# Substitutions in a minibinder against a Bacteroidota UPF0102 protein

A surface that mixes exposed hydrophobic side chains, charged groups and open backbone poses a chemical problem: a binder must cover the nonpolar parts without stranding the polar ones. The UPF0102 protein B6I18_06520, from Bacteroidota, presents such a site across helix, strand and loop. The sequence used here may be one domain of the protein.

Target sequence: MSKASELGKLGEDIASEFLIKKGFKVIERNWRTGRYEIDIIALDNDTLVFVEVKTRSTDYFIEPELALTKKQQRFIIKAANAYINTHSYDTEARFDIISIVMHPQGKEIKHIDEAFYPYME

Starting minibinder, 71 residues: MAEEALRIFRSILRSGRLTREDADELARRLRALSDEDYRRFAEEANRELGEDIPTELRPYLALFFRSFRRR

Predicted complex (target, then binder):
Amino acid sequence: MSKASELGKLGEDIASEFLIKKGFKVIERNWRTGRYEIDIIALDNDTLVFVEVKTRSTDYFIEPELALTKKQQRFIIKAANAYINTHSYDTEARFDIISIVMHPQGKEIKHIDEAFYPYME
Amino acid sequence: MAEEALRIFRSILRSGRLTREDADELARRLRALSDEDYRRFAEEANRELGEDIPTELRPYLALFFRSFRRR
């Protein structure tokens, strides 16, 4: 398992715990449909929240959320559509990013709600 | 105003495409509407949604508008 993969898994655990402490109900982690994946699916009261987790160390110069590509956004949007089609949620929905920067003495967590809106190519 | 948002929405319907740029612009305008103006927008937009919009576009519009249901 690569260092990048280990960091990503740690970041997802941190993000899940962070959301739970904020009062979200985490319903899915690493939800897959075909080739598409959503890191965390949660409820913020009645709102269905599709969460992408971006994690990196302090030796990066770019905010983790700025590294999310259009291709990754499109995959997340397709996965969200698939999730909604197979479930009976008739609620609000949004796409959030949790950005985590790992420091030697701790971590910095940034929750970006409504990070992007759905679109098609 | 609702008219500006409707113009963008109609452009999306005509093109059959919901680009990132159009989604961002439409969202910005919808967020600026009063609750009353949003309701007017939604009523008109629902009338314009019909069988003749591209099948591929419909689920993306449905997902997009979930961000605004409580407005």
């Amino acid at each position: 398992m690569s260092k990048a993969s280990e960091l990503g898994k740690l970041g997802e655990d941190i993000a899940s715990e962070f959301l739970i402490k904020k009062g979200f109900k985490v319903i899915e982690r690493n939800w897959r449909t075909g080739r598409y994946e959503i890191d965390i699916i949660a409820l913020d009261n009645d709102t269905l929240v599709f969460v992408e987790v971006k994690t990196r160390s302090t030796d990066y110069f770019i905010e983790p959320e700025l590294a999310l590509t259009k291709k990754q956004q499109r995959f997340i949007i397709k996965a969200a559509n698939a999730y909604i089609n197979t479930h009976s949620y008739d609620t609000e929905a949004r796409f959030d990013i949790i950005s985590i920067v790992m420091h030697p003495q701790g971590k910095e967590i940034k929750h970006i709600d409504e990070a992007f809106y759905p679109y098609m190519e | 105003m609702a008219e500006e948002a409707l113009r963008i929405f109609r452009s999306i319907l005509r093109s059959g495409r919901l680009t990132r740029e159009d989604a961002d612009e439409l969202a910005r305008r919808l967020r600026a509407l009063s609750d009353e103006d949003y309701r007017r927008f939604a009523e008109e937009a629902n009338r314009e949604l019909g069988e003749d919009i591209p099948t591929e576009l419909r689920p993306y519009l449905a997902l997009f508008f979930r961000s605004f249901r409580r407005r």

All structures, and all gains, losses and neutral effects, are computational estimates rather than measurements. Each trial alters the parent, meaning the best design so far, and is compared with it. Substitutions always refer to the binder.

## 1. Positions 27, 66 and 69

Changing A to K at position 27, R to M at 66 and R to K at 69 is predicted to be strongly deleterious. The variant cannot be placed reliably on the target. In the parent, A27 rests against target Y117, R69 pairs with target D90, and R66 lies along target I84 while hydrogen bonding to the backbone of Y89 and T91. Methionine cannot donate those bonds, a plausible cost, although no substitution is isolated.

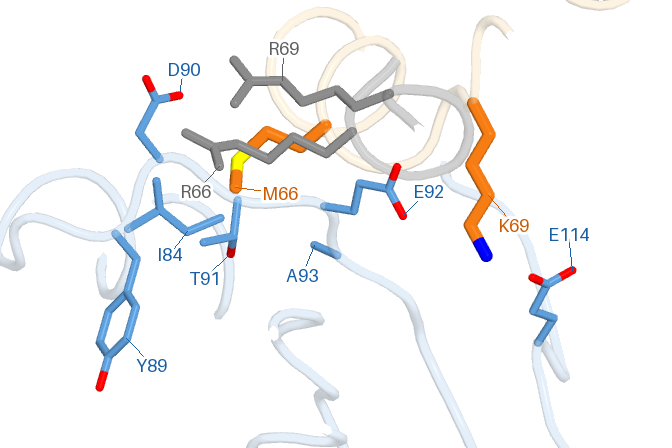
R to M at 66 and R to K at 69 near target I84 and Y89 to A93, with old side chains gray, new ones orange and target residues blue. The close-ups each come from a single predicted structure, whose polar contacts are dashed; some don't hold up in repeat predictions, and the text doesn't count them.

## 2. Positions 17, 24 and 63

R to M at position 17, D to S at 24 and L to E at 63 are together predicted to be strongly deleterious. Again no dependable binding mode emerges. Parent R17 bonds to the backbone of target E121, D24 only grazes target Y117, and L63 covers target F95 and P118. Burying a carboxylate against those nonpolar rings is the likeliest penalty.

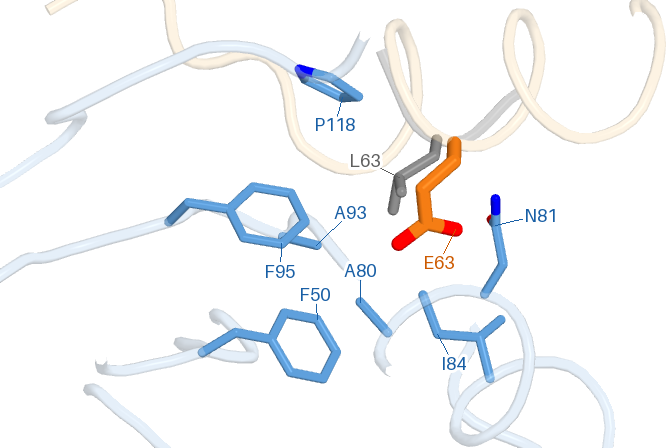
L to E at 63, overlaid on the parent's pose, near target I84, F95 and P118.

## 3. Positions 20, 57 and 70

The prediction is deleterious for R to K at position 20, L to H at 57 and R to Y at 70. K20 keeps a positive charge beside target K70, and H57 brings a more polar group to target M120. Binder Y70 bonds to the backbone of target D90 but forfeits arginine's salt bridges with target D46 and E92. Any of these could contribute.

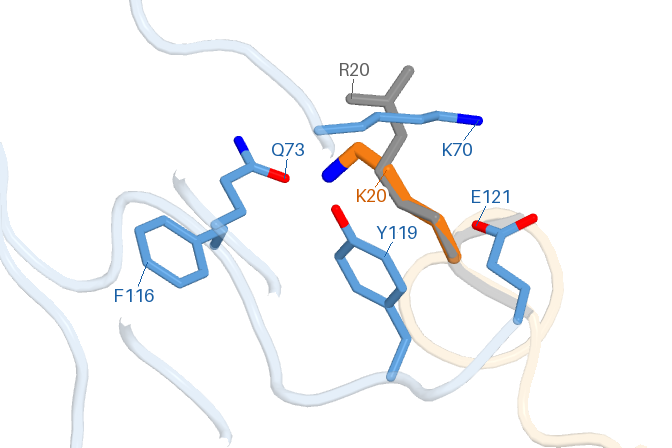
R to K at 20 near target K70, Q73 and Y119.

## 4. Positions 20, 59 and 69

Combining R to Q at position 20, P to Q at 59 and R to K at 69 is predicted to be beneficial. Q20 replaces a like-charge encounter with a hydrogen bond to target K70 and stays against target Y119. Q59, in helix 4, brushes target N81 and N85, while K69 keeps the salt bridge to target D90 and adds contact with T91 and E92. Relieved repulsion is a reasonable but unisolated explanation. All three are carried forward.

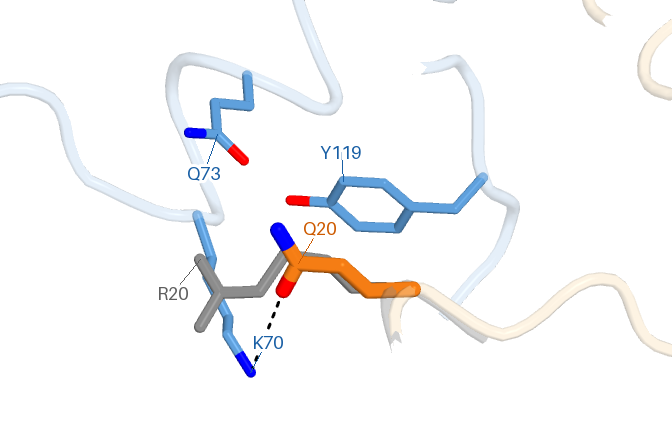
R to Q at 20 near target K70, Q73 and Y119.

## 5. Position 1

M to P at position 1 is predicted to be strongly deleterious. Neither residue makes lasting contact with the target. Elsewhere, binder Y60 loses a hydrogen bond to target K78 and R66 loses some packing, but the contacts do not explain so large an effect.

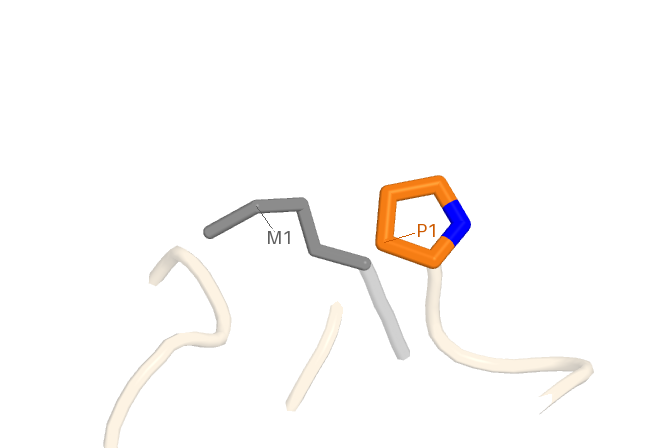
M to P at 1, with no target residue close enough to draw.

## 6. Position 23

A to S at position 23, in helix 2, is predicted to be beneficial. Alanine only skims target Y117, P118 and Y119, whereas serine hydrogen bonds to the backbone of P118. The hydroxyl probably satisfies an exposed carbonyl while adding little bulk. S23 joins the parent.

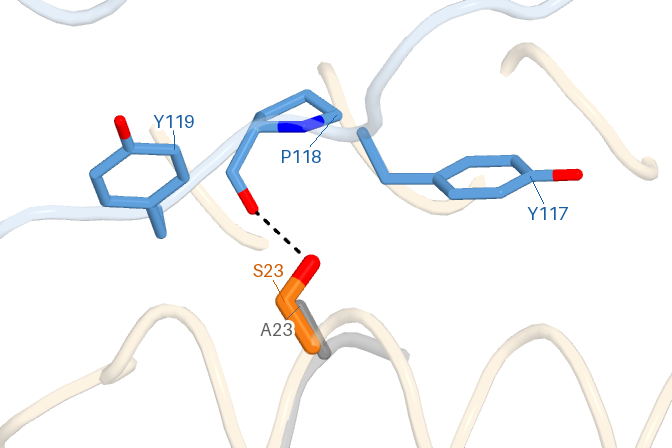
A to S at 23 beside target Y117, P118 and Y119.

## 7. Positions 18, 31 and 67

A beneficial effect is predicted for L to F at position 18, R to K at 31 and S to V at 67. V67 gives up serine's bond to the backbone of target A93 but fits among target A93, F95, Y117 and P118, a setting suited to a nonpolar group. F18 stays against target Y119, and its backbone pairing extends from M120 to E121. K31 keeps a hydrogen bond to target Y117 without the salt bridge to E114. The credit cannot be divided, and all three are retained.

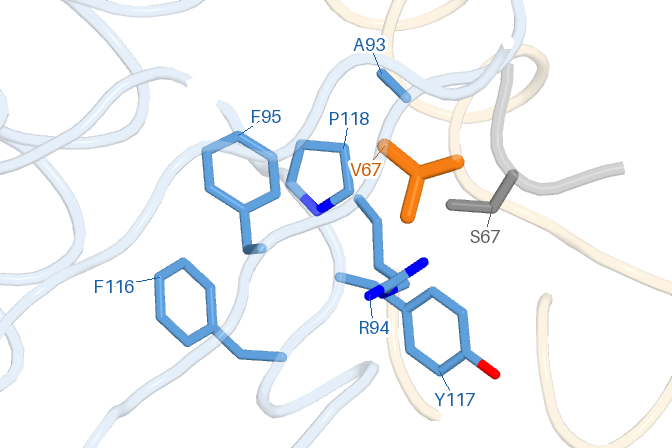
S to V at 67 among target A93, F95, Y117 and P118.

## 8. Positions 19, 60 and 66

T to S at position 19, Y to F at 60 and R to Q at 66 are predicted to be strongly deleterious as a set. The complex has no trustworthy geometry. Parent T19 is peripheral, but Y60 spans target I77, N81, Y119 and M120. Phenylalanine lacks its hydroxyl, and glutamine probably falls short of the target Y89 and T91 backbone that R66 reaches. Either loss could matter.

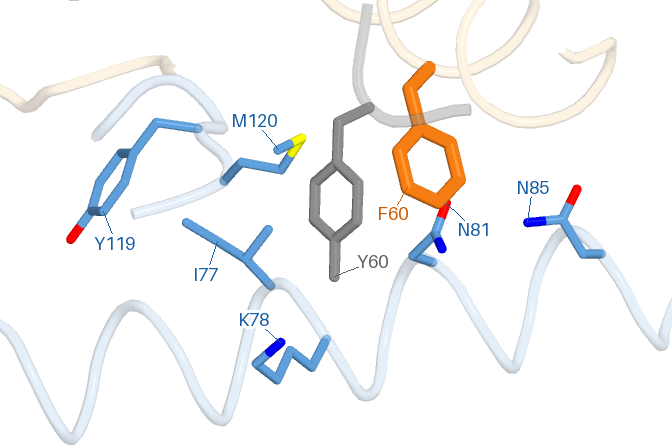
Y to F at 60, overlaid on the parent's pose, near target I77, N81, Y119 and M120.

## 9. Positions 23 and 60

Pairing S to M at position 23 with Y to Q at 60 is predicted to be strongly deleterious. How this variant would sit on the target is uncertain. Methionine removes the hydroxyl that bonds to target P118, and glutamine removes the ring between target I77 and M120, so both sites may suffer.

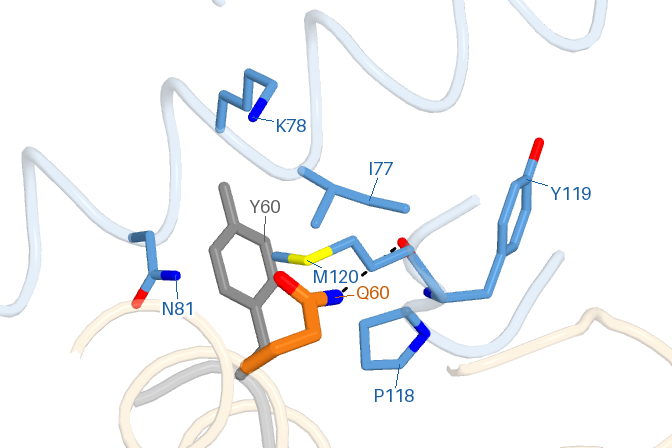
Y to Q at 60 near target I77, N81, Y119 and M120.

## 10. Position 57

On its own, L to H at position 57 is predicted to be deleterious. Both residues touch target M120, and a new salt bridge between binder E56 and target K78 does not compensate. Leucine is presumably the better partner for methionine's nonpolar side chain, which may also account for part of trial 3.

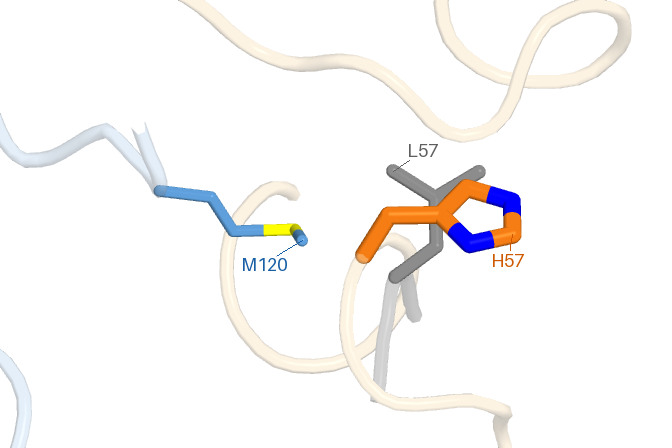
L to H at 57 beside target M120.

## 11. Position 23

The predicted effect of S to R at position 23 is strongly deleterious. Arginine touches target Y117 and Y119 and bonds to the backbone of Y117 instead of P118. Meanwhile, binder Q20 loses its hydrogen bond to target Q73, and K69 loses its bond to target A93. A long side chain here seems to disturb the wider fit, consistent with the methionine variant in trial 9.

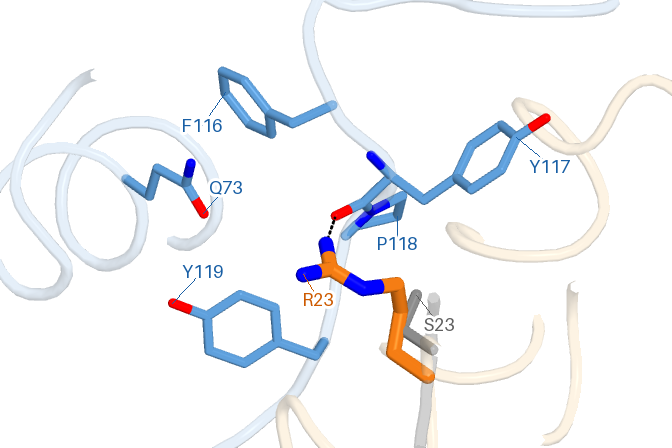
S to R at 23 near target Y117, P118 and Y119.

## 12. Positions 27, 35 and 37

A to V at position 27, D to A at 35 and D to E at 37 are predicted to be neutral overall. Valine meets target Y117 as alanine does, suggesting room for a slightly larger nonpolar group. The other positions lie in helix 3, off the interface. The parent is unchanged.

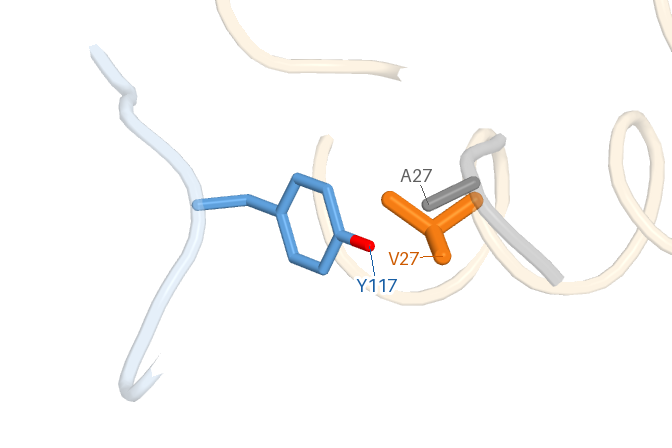
A to V at 27 beside target Y117.

## 13. Positions 43 and 48

E to A at position 43 with E to R at 48 is predicted to be beneficial. Both sit in helix 3 and make no persistent target contact before or after, so the contacts offer no explanation. A more positive net charge or a steadier helix is conceivable. Both pass into the parent.

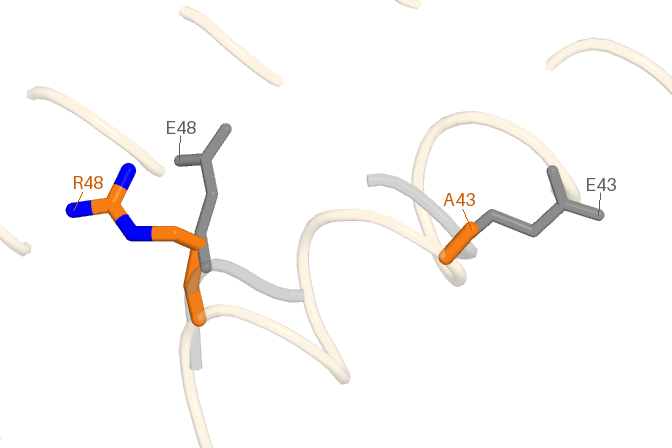
E to A at 43 and E to R at 48, with no target residue close enough to draw.

## 14. Position 40

For R to A at position 40, the prediction is neutral. Neither side chain engages the target from this part of helix 3, and the parent keeps its arginine.

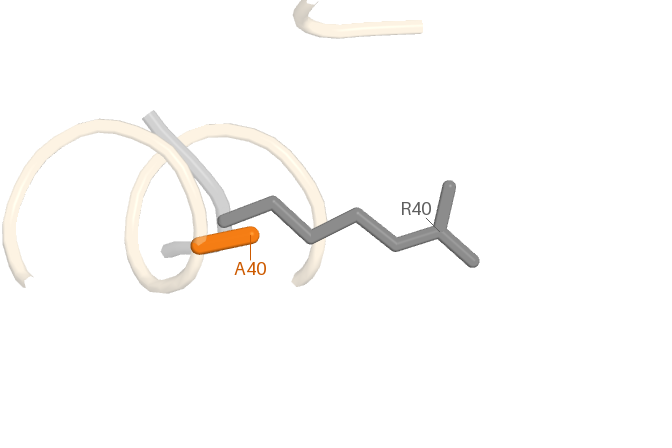
R to A at 40, with no target residue close enough to draw.

## 15. Positions 27, 60 and 63

A to H at position 27, Y to W at 60 and L to I at 63 are jointly predicted to be deleterious. H27 and I63 keep their predecessors' partners. W60 reaches target R74 and Y119 but leaves N81, while binder Q59 loses its hydrogen bond to N81 and F64 loses contact with target Y117. The larger rings may unsettle the seating of helix 4.

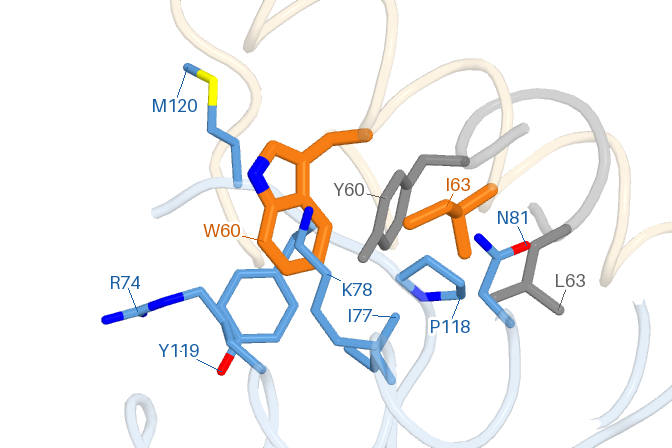
Y to W at 60 and L to I at 63 near target R74, I77, N81, P118 and M120.

## 16. Position 37

D to E at position 37 is predicted to be neutral. It preserves the charge at a position away from the target, and the result agrees with trial 12. The parent keeps D37.

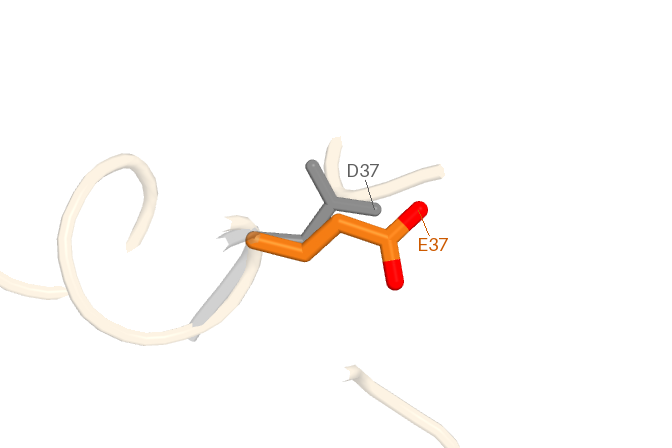
D to E at 37, with no target residue close enough to draw.

## 17. Positions 60, 67 and 69

Y to D at position 60, V to S at 67 and K to R at 69 give a strongly deleterious prediction. D60 hydrogen bonds to target N81 but no longer covers I77 or K78. S67 retains target F95 and P118 while losing A93 and Y117. R69 bonds to target T47 in place of lysine's links to E92 and A93. Reduced nonpolar coverage probably contributes.

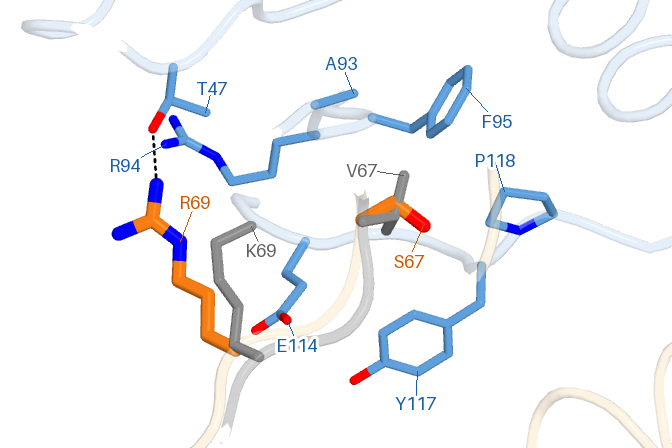
V to S at 67 and K to R at 69 near target T47, A93, F95, Y117 and P118.

## 18. Positions 18, 60 and 63

Finally, F to M at position 18, Y to V at 60 and L to I at 63 are predicted to be strongly deleterious. M18 loses the contact with target Y119 and the backbone bond to E121. V60 touches target P118, Y119 and M120 but not I77, K78 or N81, and I63 trades target N81 for F95. Valine appears too short to bridge the target's helix and terminal loop, though it is not tested alone.

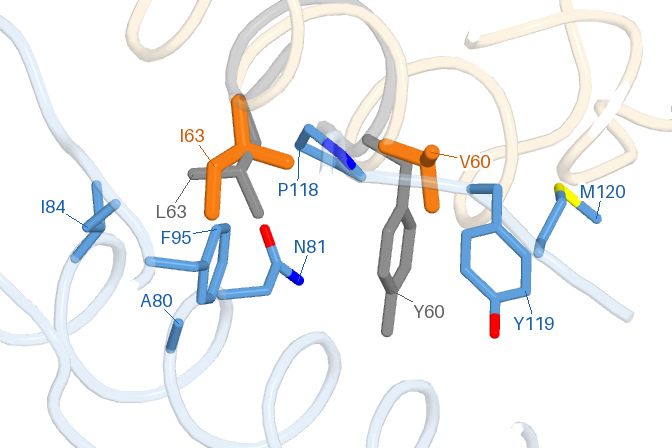
Y to V at 60 and L to I at 63 near target N81, F95, P118 and M120.

## The resulting design

The best design is the parent established in trial 13, which also carries the substitutions from trials 4, 6 and 7. It is predicted to be far better than the start, with a confidently modelled interface.

Final sequence: MAEEALRIFRSILRSGRFTQEDSDELARRLKALSDEDYRRFAAEANRRLGEDIPTELRQYLALFFRVFKRR

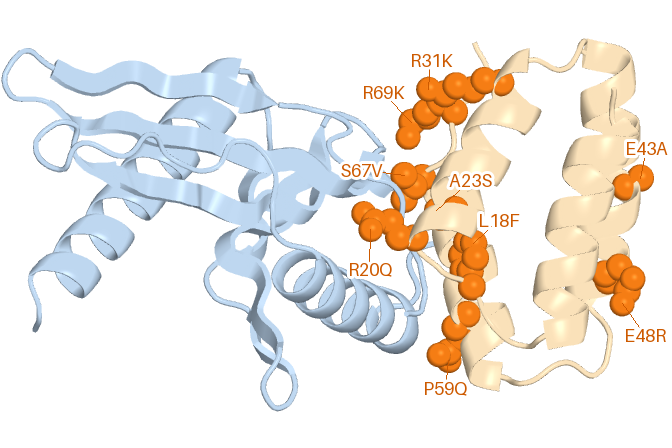
The final complex, with the target pale blue, the binder pale orange and side chains that differ from the start as orange spheres.

## What the target asks of a binder

The predictions favor nonpolar coverage of the target's terminal loop, Y117 to M120, and nearby F95. Binder F18, L57, L63, F64 and V67 supply it, with alanine or valine at 27. Tyrosine at 60 bridges from that loop to the target helix bearing I77 and N81. Every variant replacing it fares worse, although each carries other substitutions.

Around this core, the favored polar groups are small or well placed. Serine at 23 bonds to the target P118 backbone, and arginine at 66 to the backbone of Y89 and T91. Uncharged glutamines at 20 and 59 meet target Q73 and N81, while R17 and K69 pair with target E121 and E92. Away from the interface, A43 and R48 are favored together for reasons that remain unclear.

Single substitutions argue against arginine at 23, histidine at 57 and proline at 1. Combined substitutions suggest, less firmly, avoiding positive charge at 20, an acid at 63, serine at 67 and any loss of Y60 or R66.